The target was a bacterial RiboL-PSP-HEPN domain-containing protein.

Target sequence: MDVTYIKHRLDLYVGSIQYGVGNCKNAYAYLKQKNDELNEAWRNGTTHSLNELGHLDKVFKDYLILKIAGLFDKRGDTLSLFSLQKFLQNNLPDSEGLFAPGFVEIQNKYQDTIKKVVKVRHKAVAHTSDDFPDNILYTQDLLAMPIMEFLKDVENLAAQVGTITFPVR

Starting minibinder sequence: TVLEILRSLERRARSPAVKRVLRKLIRRVEETDANGPEATDELRSAVARAIYYFSQYIEREERAAQ

Predicted structure:
Amino acid sequence: MDVTYIKHRLDLYVGSIQYGVGNCKNAYAYLKQKNDELNEAWRNGTTHSLNELGHLDKVFKDYLILKIAGLFDKRGDTLSLFSLQKFLQNNLPDSEGLFAPGFVEIQNKYQDTIKKVVKVRHKAVAHTSDDFPDNILYTQDLLAMPIMEFLKDVENLAAQVGTITFPVR
Amino acid sequence: TVLEILRSLERRARSPAVKRVLRKLIRRVEETDANGPEATDELRSAVARAIYYFSQYIEREERAAQ
């Protein structure tokens, strides 16, 4: 077992997840702020404001959908929660207990949110003219979902895995 | 108003599919106004997106017709 390689890979998993979650938290906070502006523009009927806010709504919701769905990507060449679990099972089986119960708890607690986000990921990224014009309306009411709570729980889980210590030789 | 914007886009659109989606949104907004409850975040988002993306699409249709 190459401890230096395993530590490097673990740090990469934890760091990538933490970085992605941090960006998602910022994007969600911005989306929430812009939702307030959208409500005001709706009341006033100003075309310019609604136009710009419609673009931002799609861009930020698509970003959140892609990043959150990516945490549950099962492909082996991705830095996801599933690939982190497999990495721990294969390389740090004695320490997998720091991750697995919390990961199961997150999947159970946020099942509806995860299912909705994963289901629409392909529509947010891969669609061109096939579903046009209906694809413009593939919105998710992310502000009604417990997105910030979910992101904080994922962040805490990643931090727990980051406490794994390696023997110094 | 939002309805005035949507109705203008619907009249201008040449695509039957774009017209259909705009009519659906117009109906949903009319139902919200008639029934008194505020529009949902989802409806406001859908309408704002339609205004952004369909305006650009319709402008392309109009230019192509020149």

All structures and binding outcomes described here are computational predictions, and none has been measured.

## Trial 1: Position 53

Tyr53→Phe, in the binder's third helix, left predicted affinity essentially unchanged. Both rings rested against target Lys58 and Ile136, suggesting that the hydroxyl contributed little here. The starting design remained the parent sequence.

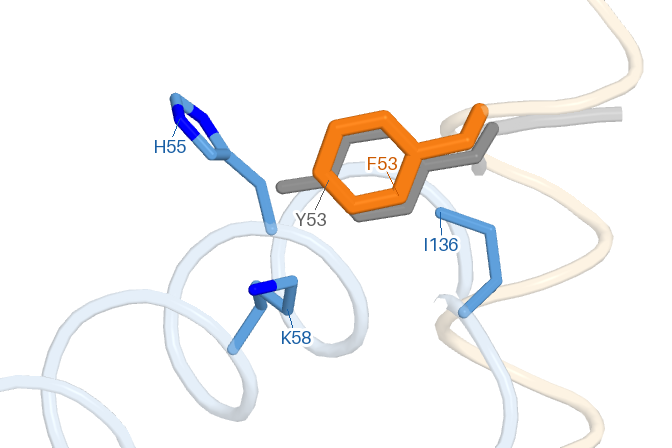
Tyr53→Phe beside His55, Lys58 and Ile136, with the old side chain gray, the new one orange and target residues blue. Throughout, dashed lines are the polar contacts of just the one model drawn; the text counts only contacts that most of the models share.

## Trial 2: Positions 17 and 52

Ala17→Pro with Tyr52→Leu was predicted to bind far worse and was dropped. Ala17, in helix 2, had touched target Pro133, while Tyr52 had met target Asn51 and hydrogen-bonded to His55. Leucine cannot form that bond, and proline can disturb a helix, but without a reliable bound model neither explanation could be checked.

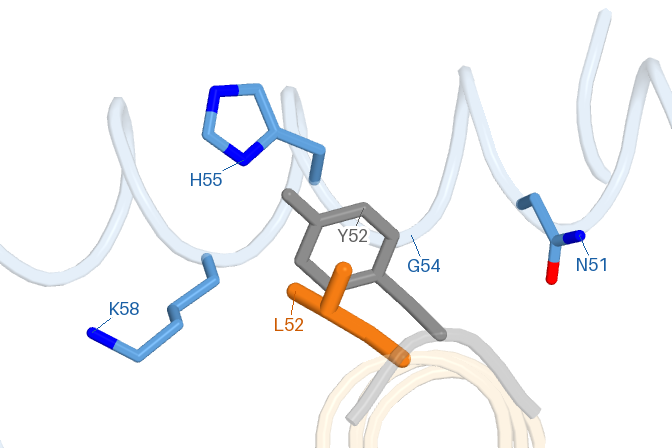
Tyr52→Leu near target Asn51, Gly54, His55 and Lys58.

## Trial 3: Positions 39, 41 and 47

Ala39→Pro, Asp41→Ala and Val47→Thr together made no clear difference in silico and were not kept. Loop position 39 and helix 3 position 47 both stayed against target Trp42. Alanine removed a negative charge near target Asp141 but hardly reached that residue.

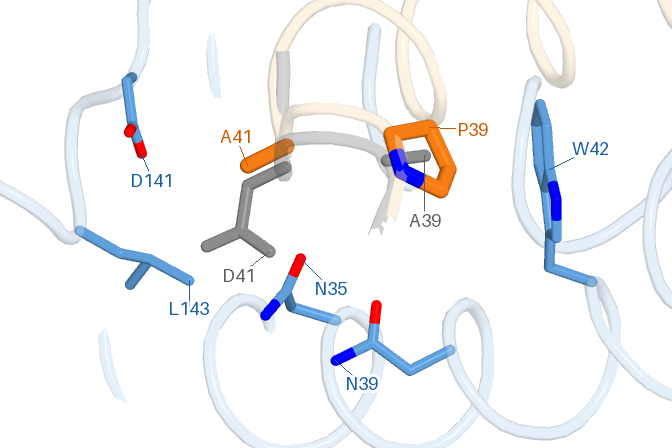
Asp41→Ala and Ala39→Pro near target Asn35, Asn39, Trp42 and Asp141.

## Trial 4: Positions 2 and 47

With Val2→Phe and Val47→Tyr, the modelled interaction became much weaker, so the parent sequence stood. Both valines, from helices 1 and 3, had nestled against target Trp42. Aromatic rings may have overcrowded that spot, although the variant's placement was too uncertain to tell.

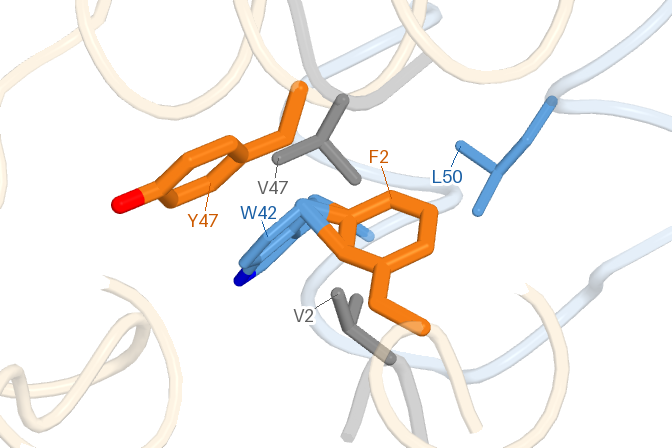
Val2→Phe and Val47→Tyr around target Trp42 and Leu50.

## Trial 5: Positions 25, 52 and 54

Leu25→Glu, Tyr52→Trp and Phe54→Asn underperformed severely in silico and were discarded. No dependable complex emerged. Leu25 and Phe54 had covered a nonpolar target patch comprising Phe132, Pro133, Ile136 and Leu137, which polar replacements would plausibly suit poorly. Tryptophan also changed the ring facing target His55, so the cause remained unresolved.

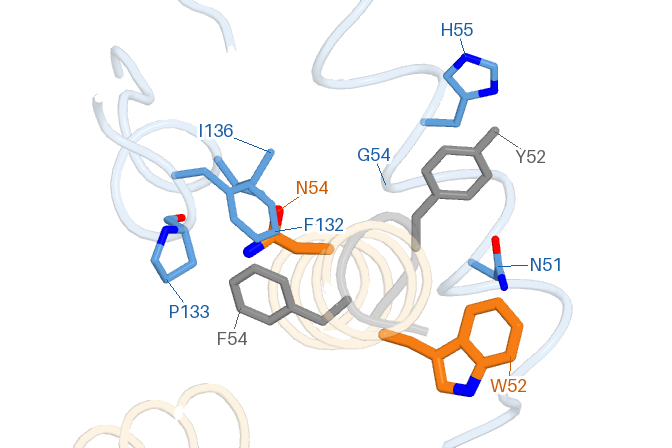
Tyr52→Trp and Phe54→Asn overlaid on the parent sequence's pose, near target Asn51, His55, Phe132 and Ile136.

## Trial 6: Position 51

Ile51→Leu was expected to enhance affinity, and the variant became the parent sequence. Isoleucine had leaned on target Leu50 and Asn51; leucine kept the Leu50 contact and gained a backbone hydrogen bond with Asn51. Binder Arg49 also bonded to the backbone of target Tyr138, while Val29 lost touch with target Trp42 and Phe54 with target Phe132. Leucine branches farther from the backbone than isoleucine, which may have let helix 3 settle more comfortably.

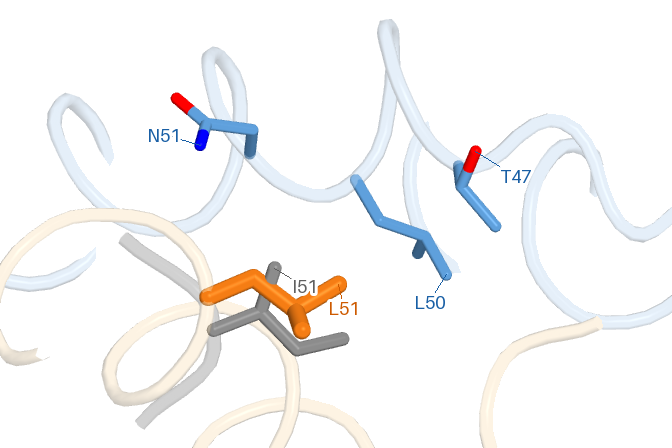
Ile51→Leu beside target Thr47, Leu50 and Asn51.

## Trial 7: Positions 2, 33 and 47

The combination of Val2→Pro, Asp33→Glu and Val47→Ser was predicted to bind worse and was set aside. Pro2 and Ser47 still touched target Trp42, with proline also reaching target Leu50, while loop position 33 had no consistent partner before or after. The contacts did not explain the decline, though serine offers tryptophan less nonpolar surface than valine does.

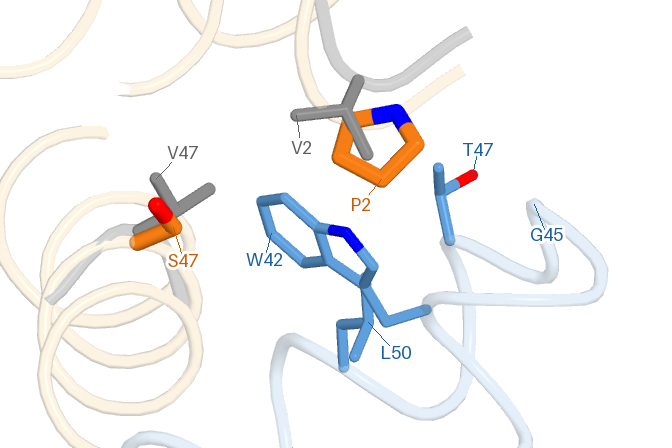
Val2→Pro and Val47→Ser near target Trp42, Thr47 and Leu50.

## Trial 8: Positions 45, 46 and 49

Ser45→Gln, Ala46→Gln and Arg49→Ile, all in helix 3, were expected to reduce affinity and were not adopted. The glutamines added hydrogen bonds, Gln45 to target Asn35 and Lys61, and Gln46 to the backbone of target Leu137. Isoleucine retained arginine's packing but lost its salt bridge to target Asp57 and its bonds to the Ile136 and Tyr138 backbone. Leaving those polar groups unpartnered may have outweighed the gains.

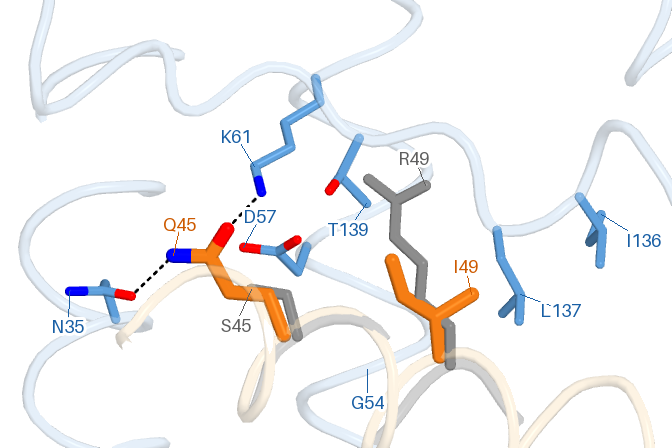
Arg49→Ile and Ser45→Gln near target Asn35, Asp57, Lys61 and Ile136.

## Trial 9: Positions 44 and 51

Arg44→Tyr paired with Leu51→Phe greatly weakened the modelled interaction and was rejected. Tyrosine still lay against target Leu38, Asn39 and Trp42 but lacked arginine's hydrogen bond to Asn39. Phenylalanine touched target Leu50 and Asn51 without the backbone bond. Contacts also shifted elsewhere, including the loss of binder Ala39 from Trp42, suggesting that the rings displaced the binder.

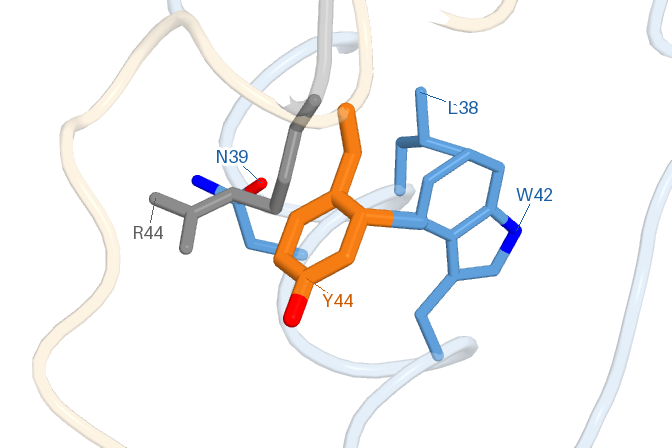
Arg44→Tyr beside target Leu38, Asn39 and Trp42.

## Trial 10: Positions 49 and 53

For Arg49→Gln with Tyr53→Glu, predicted affinity fell sharply, and the parent sequence was retained. The variant had no trustworthy bound arrangement. It gave up both the arginine that paired with target Asp57 and the ring covering target His55, Lys58 and Ile136, and their effects could not be separated.

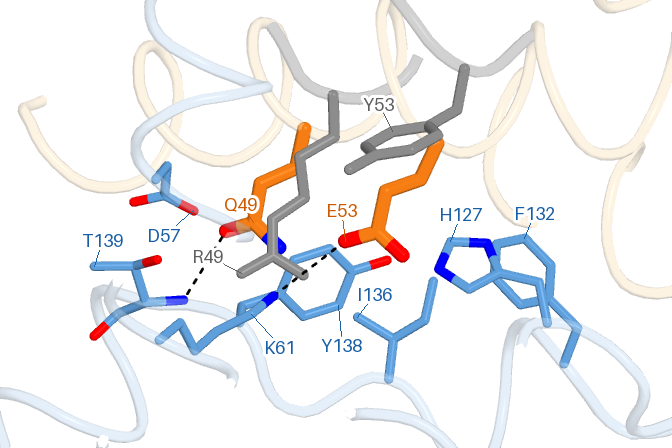
Arg49→Gln and Tyr53→Glu near target Asp57, Lys61, Phe132 and Ile136.

## Trial 11: Position 41

Asp41→Asn alone was predicted to bind about as well as the parent sequence and was not carried forward. Aspartate had sat near the like-charged target Asp141, whereas asparagine hydrogen-bonded to it and to target Asn35. Better-looking local chemistry thus brought no clear computed benefit.

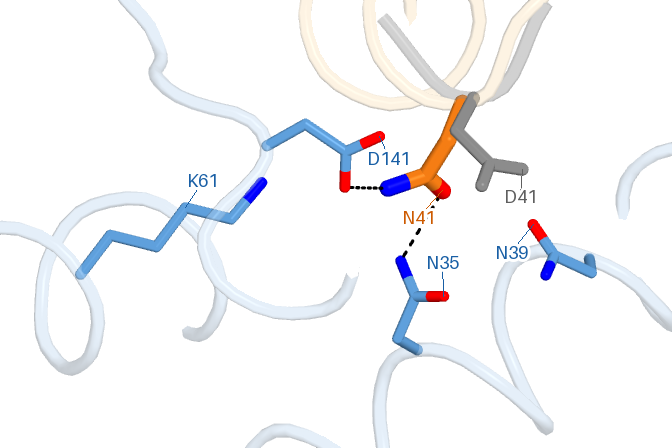
Asp41→Asn near target Asn35, Asn39, Lys61 and Asp141.

## Trial 12: Positions 39 and 49

Ala39→Arg and Arg49→Phe were expected to reduce affinity drastically and were abandoned. The modelling could not place this variant with confidence. A long, charged side chain may have fitted poorly beside target Trp42, and phenylalanine could not replace arginine's bonds to target Asp57 and nearby backbone.

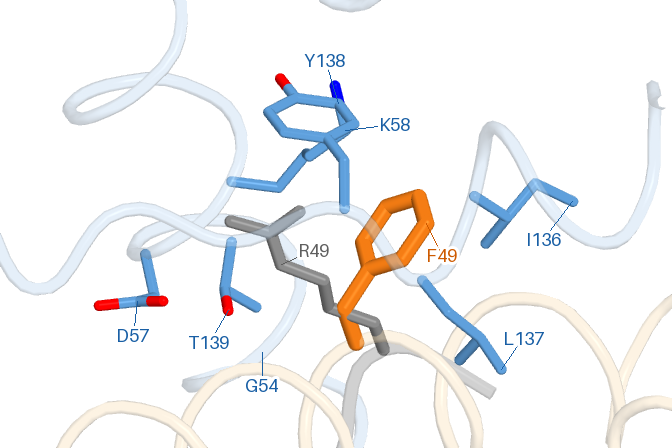
Arg49→Phe near target Gly54, Asp57, Lys58 and Ile136.

## Trial 13: Positions 41, 49 and 52

Asp41→Asn, Arg49→Gln and Tyr52→His outperformed the parent sequence in silico, and all were carried forward. Gln49 traded arginine's salt bridge and backbone bonds for hydrogen bonds to target Asp57 and Thr139, removing a positive charge near target Lys58 and Lys61. His52 hydrogen-bonded to target Asn51 and His55, which tyrosine had merely touched in the parent sequence, and Asn41 bonded to target Asn35.

Since Asn41 alone had been neutral, the other substitutions probably mattered, though neither was isolated. Gln49 was evidently tolerated here, casting suspicion on Glu53 in trial 10.

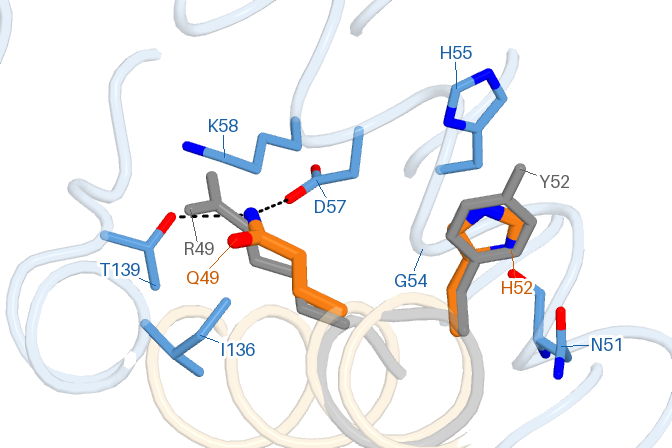
Arg49→Gln and Tyr52→His near target Asn51, His55, Asp57 and Thr139.

## Trial 14: Positions 47, 48 and 51

Predicted binding was far worse with Val47→Phe, Ala48→Ser and Leu51→His, so none was retained. The original side chains had formed a compact nonpolar surface against target Leu38, Trp42 and Leu50. Added bulk and polarity may have spoiled that fit, but no credible complex was available to show it.

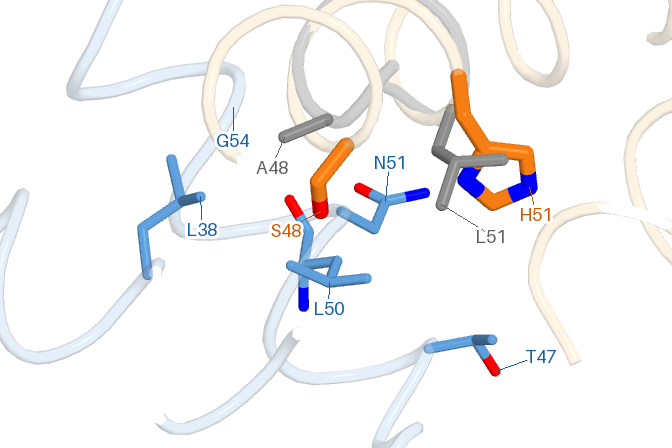
Ala48→Ser and Leu51→His overlaid on the parent sequence's pose, near target Leu38, Leu50 and Asn51.

## Trial 15: Position 46

Ala46→Gln left the modelled interaction about as strong as before and was not kept. Alanine had touched target Ile136; glutamine also reached Leu137 and Thr139 and bonded to the Leu137 backbone. The cost of ordering a flexible side chain may have offset these additions.

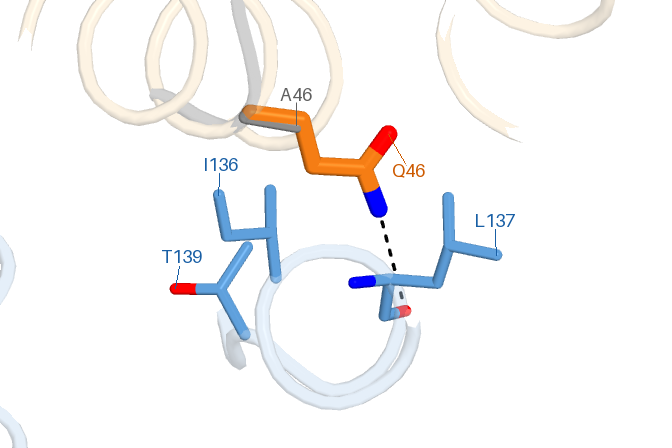
Ala46→Gln beside target Ile136, Leu137 and Thr139.

## Trial 16: Positions 42 and 45

Glu42→Gln with Ser45→Gln strengthened the modelled interaction, and both were adopted. Glu42 had lain against the acidic target Asp141, whereas neutral Gln42 bonded to the backbone of target Leu137 and Thr139. Ser45 had bonded to target Asp57 and Lys61; the longer Gln45 bonded to Asn35, Lys61 and Asp141 while resting against Asp57. Charge removal and greater reach could both have helped. Gln45's presence here also suggested that Ile49 had been the liability in trial 8.

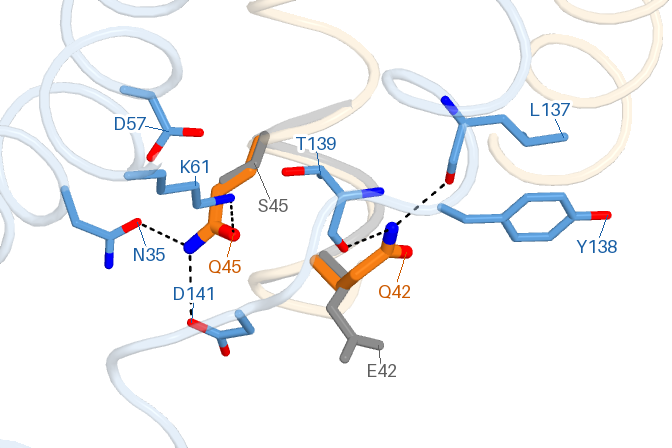
Ser45→Gln and Glu42→Gln near target Asn35, Lys61, Thr139 and Asp141.

## What the predictions favored

The best design came from trial 16 and was predicted to bind far better than the start, with a confidently modelled interface. It carried Asp41→Asn, Glu42→Gln, Ser45→Gln, Arg49→Gln, Ile51→Leu and Tyr52→His.

Final sequence: TVLEILRSLERRARSPAVKRVLRKLIRRVEETDANGPEATNQLRQAVAQALHYFSQYIEREERAAQ

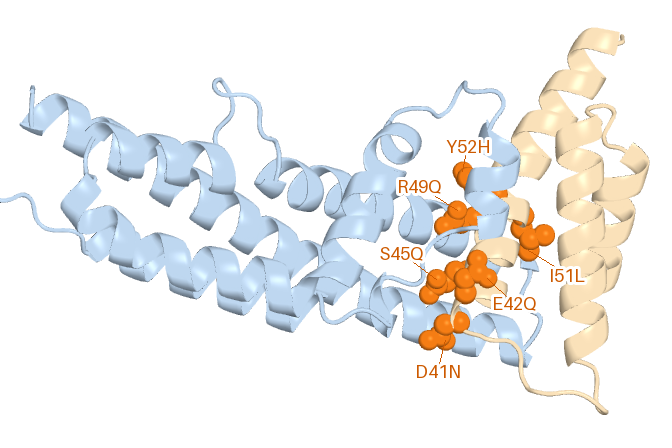
The final complex, with the target pale blue, the binder pale orange and side chains that differ from the start as orange spheres.

The predictions favored a binder whose third helix carried a polar center between nonpolar patches. Against target Leu38, Trp42 and Leu50, they favored compact side chains at binder positions 2, 39, 47 and 48, with leucine at 51 and Arg44 bonding to target Asn39. Across target Phe132, Pro133, Ile136 and Leu137, the design retained binder Val21, Leu25 and aromatic rings at 53 and 54, alongside a salt bridge from Arg20 to target Asp134.

Between these patches, the target's mixed charges at Asp57, Lys58, Lys61 and Asp141 appeared to suit neutral hydrogen-bonding side chains, notably glutamines at binder positions 42, 45 and 49. Histidine at 52 complemented target Asn51 and His55.

The predictions argued against bulky replacements around target Trp42 and Leu50, nonpolar side chains at binder position 49, and polar or charged replacements at 25, 53 and 54, although all of these were tested only in combinations. Extra hydrogen bonds alone, as at positions 41 and 46, did not ensure higher predicted affinity.